The target was galactose-specific lectin nattectin-like, from Mytilus trossulus.

Target sequence: MVHFTDIVNSRKCLENCKEFNYKGHKVKAQADTDECPDAYHKYSNVSCFRFFDTLVNHGTAVVFCLEQNATLIKIDSNDKQEHVNQYLVWLPAEIVHIQGYKEVEHFEDSWFYDDGNEMEFSNWNQRQPDNDPENGHIVMNVLEGGGHWSNVNPDYVANFLCEIYI

Starting nanobody, numbered sequentially along the chain: QVQLQESGGGLVQAGGSLRLSCAASGNGLSKYLRGWYRQAPGKEREFVAGISSGGTIYADSVKGRFTISRDNAKNTVYLQMNSLKPEDTAVYYCAAVRLRNRPFYWGQGTQVTVSS

All structures and outcomes below were computational predictions, not laboratory measurements.

## Mutant 1: R102K

R102K replaced an arginine in the binder's CDR3 that had no consistent target contact. For this variant, the predicted strength of binding persisted. Lys102 also found no lasting partner, which probably explained the tie, and the starting design remained the running best.

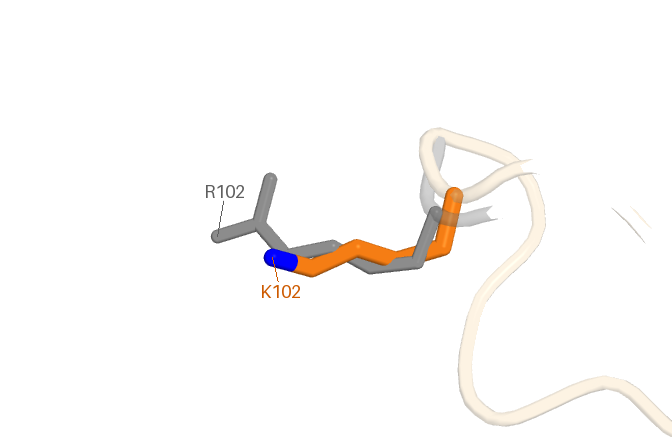
R102K, with the old side chain gray and the new one orange; target residues, blue in close-ups, are too distant to appear. Only one of the repeated predictions is pictured each time, with dashes for its possible hydrogen bonds; a bond that most other predictions lack is treated as absent in the text.

## Mutant 2: L33I, G50L, V97L, L99V

Before these swaps, binder Leu33 lay against target Gln86, Val89 and Trp90, and binder Val97 against the latter two. The binder's Gly50 grazed target Trp90, and its Leu99 grazed target Val89 and Gly145. The set was flagged as possibly neutral for predicted affinity and was not kept.

The binder adopted a different pose, with its Ile33 on target Gly59, Leu50 on Thr60 and Val63, Leu97 on Val63, and Val99 on Val62. The tie therefore said little about tolerance at the original site.

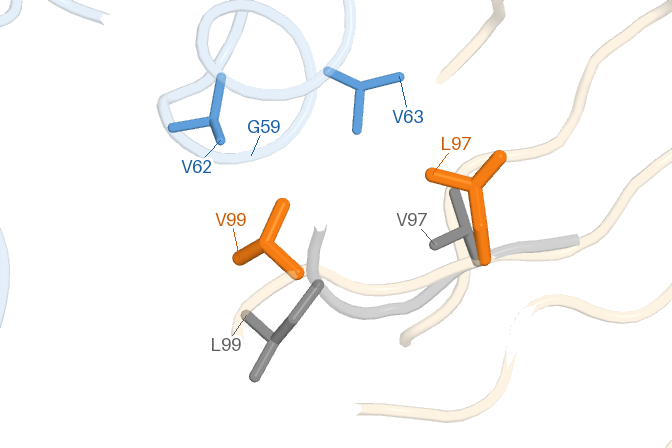
L99V and V97L near target Gly59, Val62 and Val63, with the old binder laid onto the new pose.

## Mutant 3: L33M, G54Q, T56S, V97Y

These swaps again replaced binder Leu33 and Val97, both on target Val89 and Trp90. They also replaced binder Gly54, which brushed target His83 and Gln86, and binder Thr56, which brushed target His41. Owing to the combination, the modelled complex weakened greatly, and the mutant was dropped. No reliable pose emerged. Larger side chains may have crowded the target helix, but no single swap could be blamed.

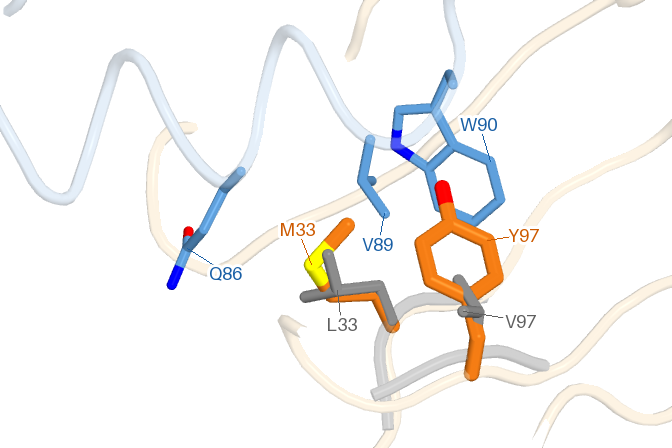
L33M and V97Y laid onto the earlier design's pose, with target Gln86, Val89 and Trp90.

## Mutant 4: G54V, L99V, R100D, R102K

Binder Gly54 and Leu99 made only glancing contacts, and Arg102 no steady one. Binder Arg100 lay against target Val89 and Leu143 and hydrogen-bonded to the target backbone at Leu91 and Ala93. For this variant, the predicted strength of binding grew, and it became the running best.

Val54 now rested on target His83 and Gln86, and Val99 on target Asn85 and Gln86. Lys102 hydrogen-bonded to the backbone of target Val142, while Asp100 held no stable contact. The new contacts plausibly outweighed those lost, although the contributions could not be separated.

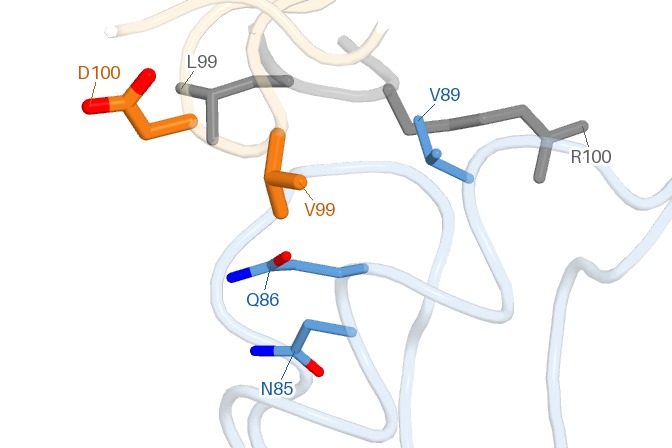
R100D and L99V near target Asn85, Gln86 and Val89, with the old binder laid onto the new pose.

## Mutant 5: G55A

G55A added a methyl group to binder Gly55, a CDR2 residue without a regular target partner. The prediction suggested little change in affinity, and the swap was not retained. Ala55 only skimmed target His41 and His83. Binder Asp60 gained contact with target Ala39 and binder Lys63 hydrogen-bonded to the backbone of target Tyr40, but binder Ile57 lost its packing on target Trp90. These changes may have cancelled out.

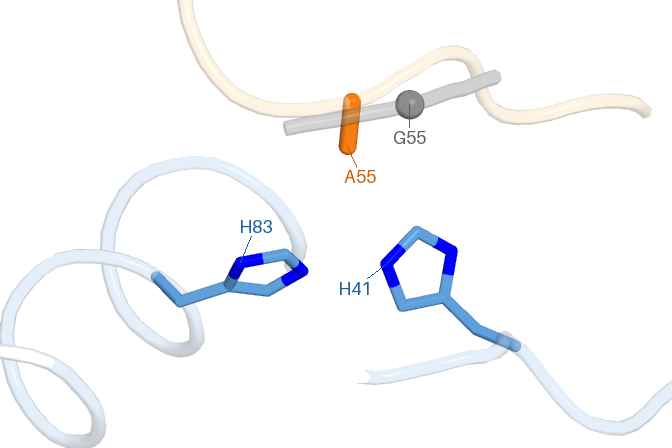
G55A with target His41 and His83.

## Mutant 6: L33P, S53D, T56I, I57T

Binder Leu33 sat on target Gln86, Val89 and Trp90, and binder Ile57 on target Tyr87 and Trp90. The binder's Ser53 and Thr56 lightly touched target Gln86 and His41, respectively. With these four swaps, the predicted complex weakened sharply, and the running best stood. The binder could not be placed with confidence. Proline may have distorted the backbone, or threonine reduced hydrophobic cover, but neither effect was isolated.

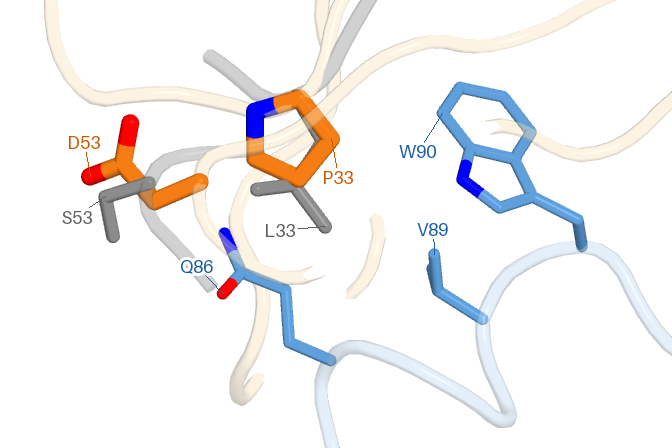
L33P and S53D with target Gln86, Val89 and Trp90.

## Mutant 7: S52G

S52G removed a binder CDR2 side chain that hydrogen-bonded to target Gln86. For this variant, computed binding strength rose, and the swap was carried forward. Gly52 scarcely reached Gln86, but that target residue gained hydrogen bonds from the side chain and backbone of binder Ser53 and the backbone of binder Val54. Glycine's flexibility probably let the loop settle around the glutamine.

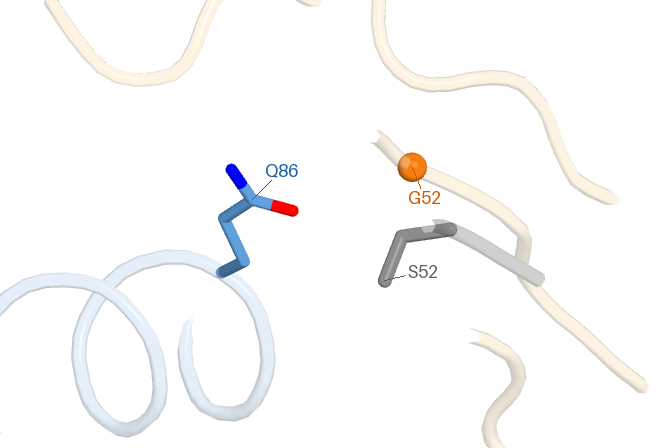
S52G with target Gln86.

## Mutant 8: G55A

G55A recurred, now alongside Gly52, with binder Gly55 still lacking a steady contact. It was flagged for a predicted affinity gain and joined the running best.

Ala55 nestled against target His83, and its backbone hydrogen-bonded to target Gln86. Binder Val54 added contact with target Glu82 and a hydrogen bond from its backbone to His83. Because the same swap had been neutral with Ser52, Gly52 had likely positioned the loop so that alanine could reach the helix.

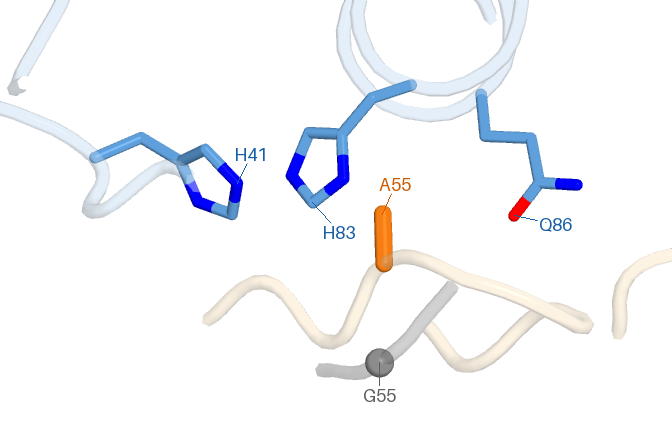
G55A with target His41, His83 and Gln86.

## Mutant 9: I57V

I57V trimmed one carbon from binder Ile57, which leaned on target Tyr87 and Trp90. Owing to this swap, the modelled complex strengthened, giving a new running best. Val57 kept both aromatic partners, and binder Ala55 gained packing against target Gln86. The smaller side chain may have let CDR2 sit closer.

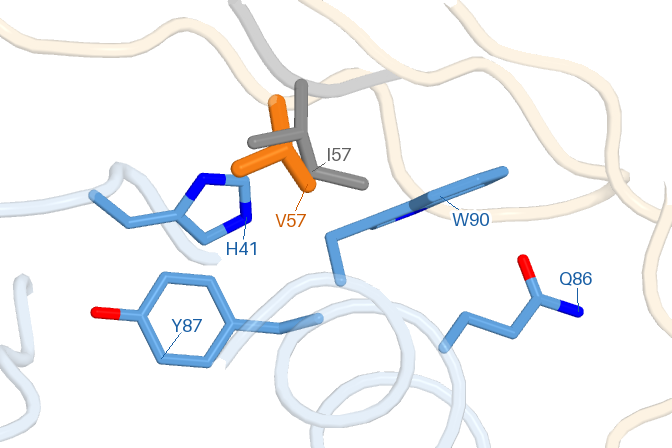
I57V with target His41, Gln86, Tyr87 and Trp90.

## Mutant 10: V97Y

V97Y put an aromatic ring in place of binder Val97, which contacted target Val89 and Trp90. For this variant, the expected strength of binding shrank, and valine stayed. Tyr97 held Val89 but lost Trp90, while binder Val99 gained target Gly145. The ring was probably too large for the space beside the tryptophan.

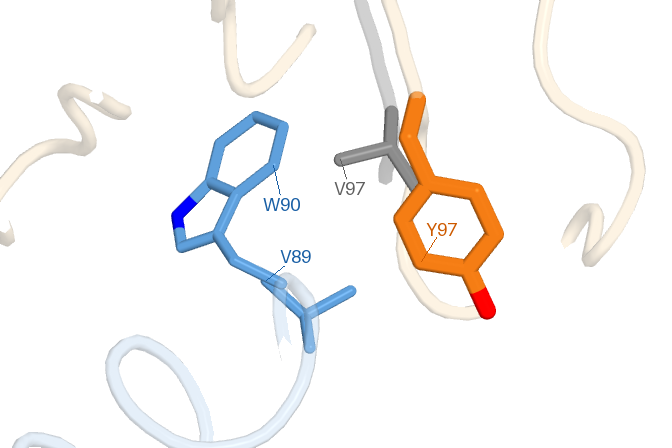
V97Y with target Val89 and Trp90.

## Mutant 11: L29V

L29V shortened binder Leu29, a CDR1 residue with no persistent target contact. It was flagged as probably leaving predicted affinity unchanged and was not adopted. Val29 was equally unengaged, consistent with a position outside the interface.

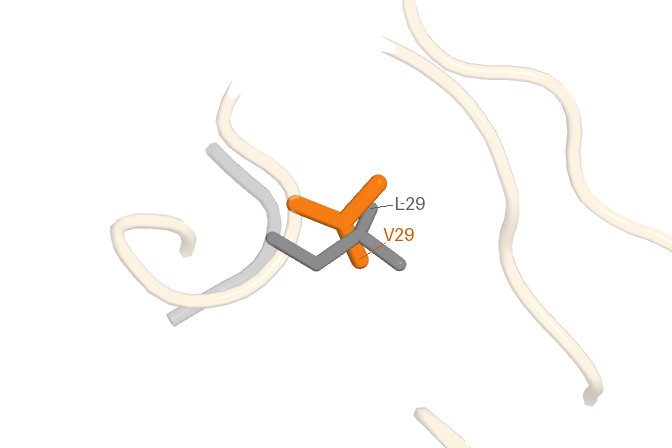
L29V, with no target residue near enough to draw.

## Mutant 12: V97F

V97F enlarged the binder valine lying on target Val89 and Trp90. Owing to this swap, the computed complex weakened substantially, and the running best was unchanged. Phe97 touched both target residues, but binder Phe104 lost its hold on Trp90. As with tyrosine, excess bulk seemed the likely cause, this time displacing a neighbor.

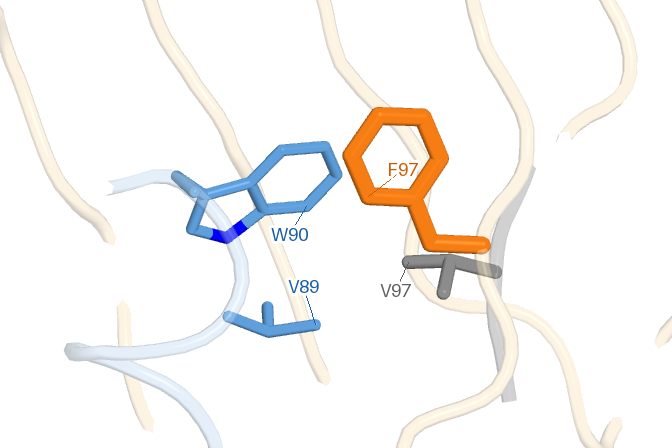
V97F with target Val89 and Trp90.

## Mutant 13: K102L

K102L replaced the binder lysine that by then rested against target Val142. For this variant, predicted binding strength fell steeply, and lysine was kept. Leu102 made no lasting contact, and binder Ala55 lost its packing against target Gln86. Leucine may have lacked the reach or polar tip needed at the target loop.

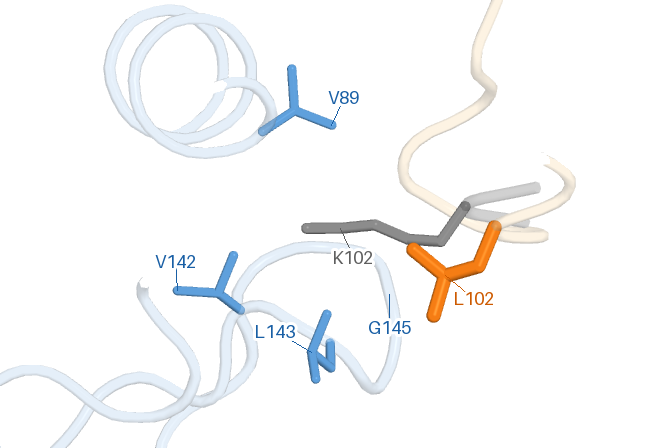
K102L with target Val89, Val142, Leu143 and Gly145.

## Mutant 14: R34A

R34A truncated binder Arg34, a CDR1 residue in marginal contact with target Trp90. The prediction indicated about the same affinity, and the swap was not carried forward. Ala34 still grazed Trp90, and binder Asp60 gained a hydrogen bond to the backbone of target Ala39. The arginine side chain apparently contributed little.

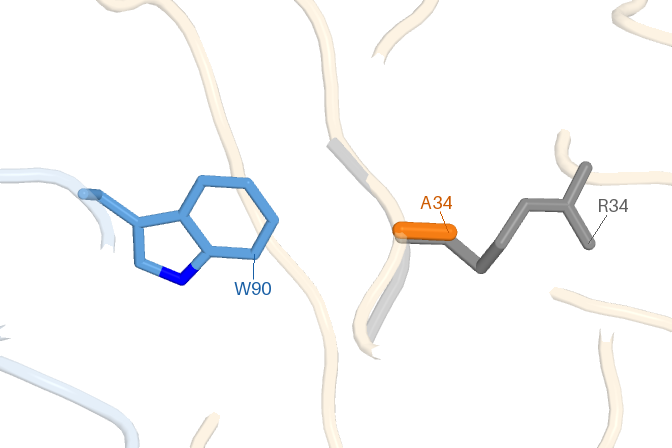
R34A with target Trp90.

## Mutant 15: K102I

K102I exchanged binder Lys102, lying on target Val142, for a branched hydrophobic residue. Owing to this swap, the predicted complex weakened greatly, and the mutant was discarded. Ile102 had no stable partner, and the pose shifted. Together with K102L, this suggested that lysine helped anchor CDR3 in this background.

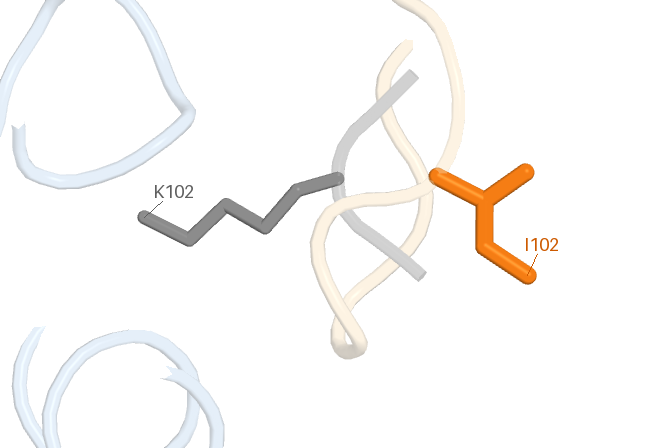
K102I, with the old binder laid onto the new pose and no target residue near enough to draw.

## Overall best design

Mutant 9 was the overall best, carrying S52G, G54V, G55A, I57V, L99V, R100D and R102K. It was predicted to bind far better than the start, and its interface was modelled with confidence.

Final sequence: QVQLQESGGGLVQAGGSLRLSCAASGNGLSKYLRGWYRQAPGKEREFVAGIGSVATVYADSVKGRFTISRDNAKNTVYLQMNSLKPEDTAVYYCAAVRVDNKPFYWGQGTQVTVSS

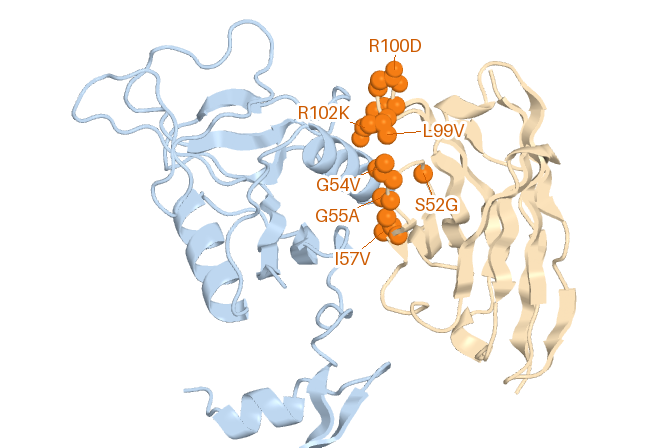
The final complex, with the target pale blue, the binder pale orange and side chains that differ from the start as orange spheres.

## What the predictions favored

The predictions favored a binder that gripped the target helix from Glu82 to Trp90. Binder Leu33, Tyr37, Phe47, Val57, Val97 and Phe104 formed a hydrophobic cradle for target Trp90, with Tyr37 also hydrogen-bonding to its backbone. Compact valine was preferred to isoleucine at 57 and to aromatic rings at 97.

Target His83 and Gln86 were best served by a close-fitting CDR2, with glycine at 52, a hydrogen-bonding serine at 53, and small hydrophobic residues at 54 and 55. Ala55 helped only once Gly52 was present. In CDR3, Val99 covered target Asn85 and Gln86, and the long, charged Lys102 reached target Val142, although R102K alone had been neutral.

The predictions argued against aromatic bulk at binder position 97 and branched hydrophobic residues at 102. Combined swaps that included binder Leu33 moved or lost the pose, which warranted caution without proving that position responsible.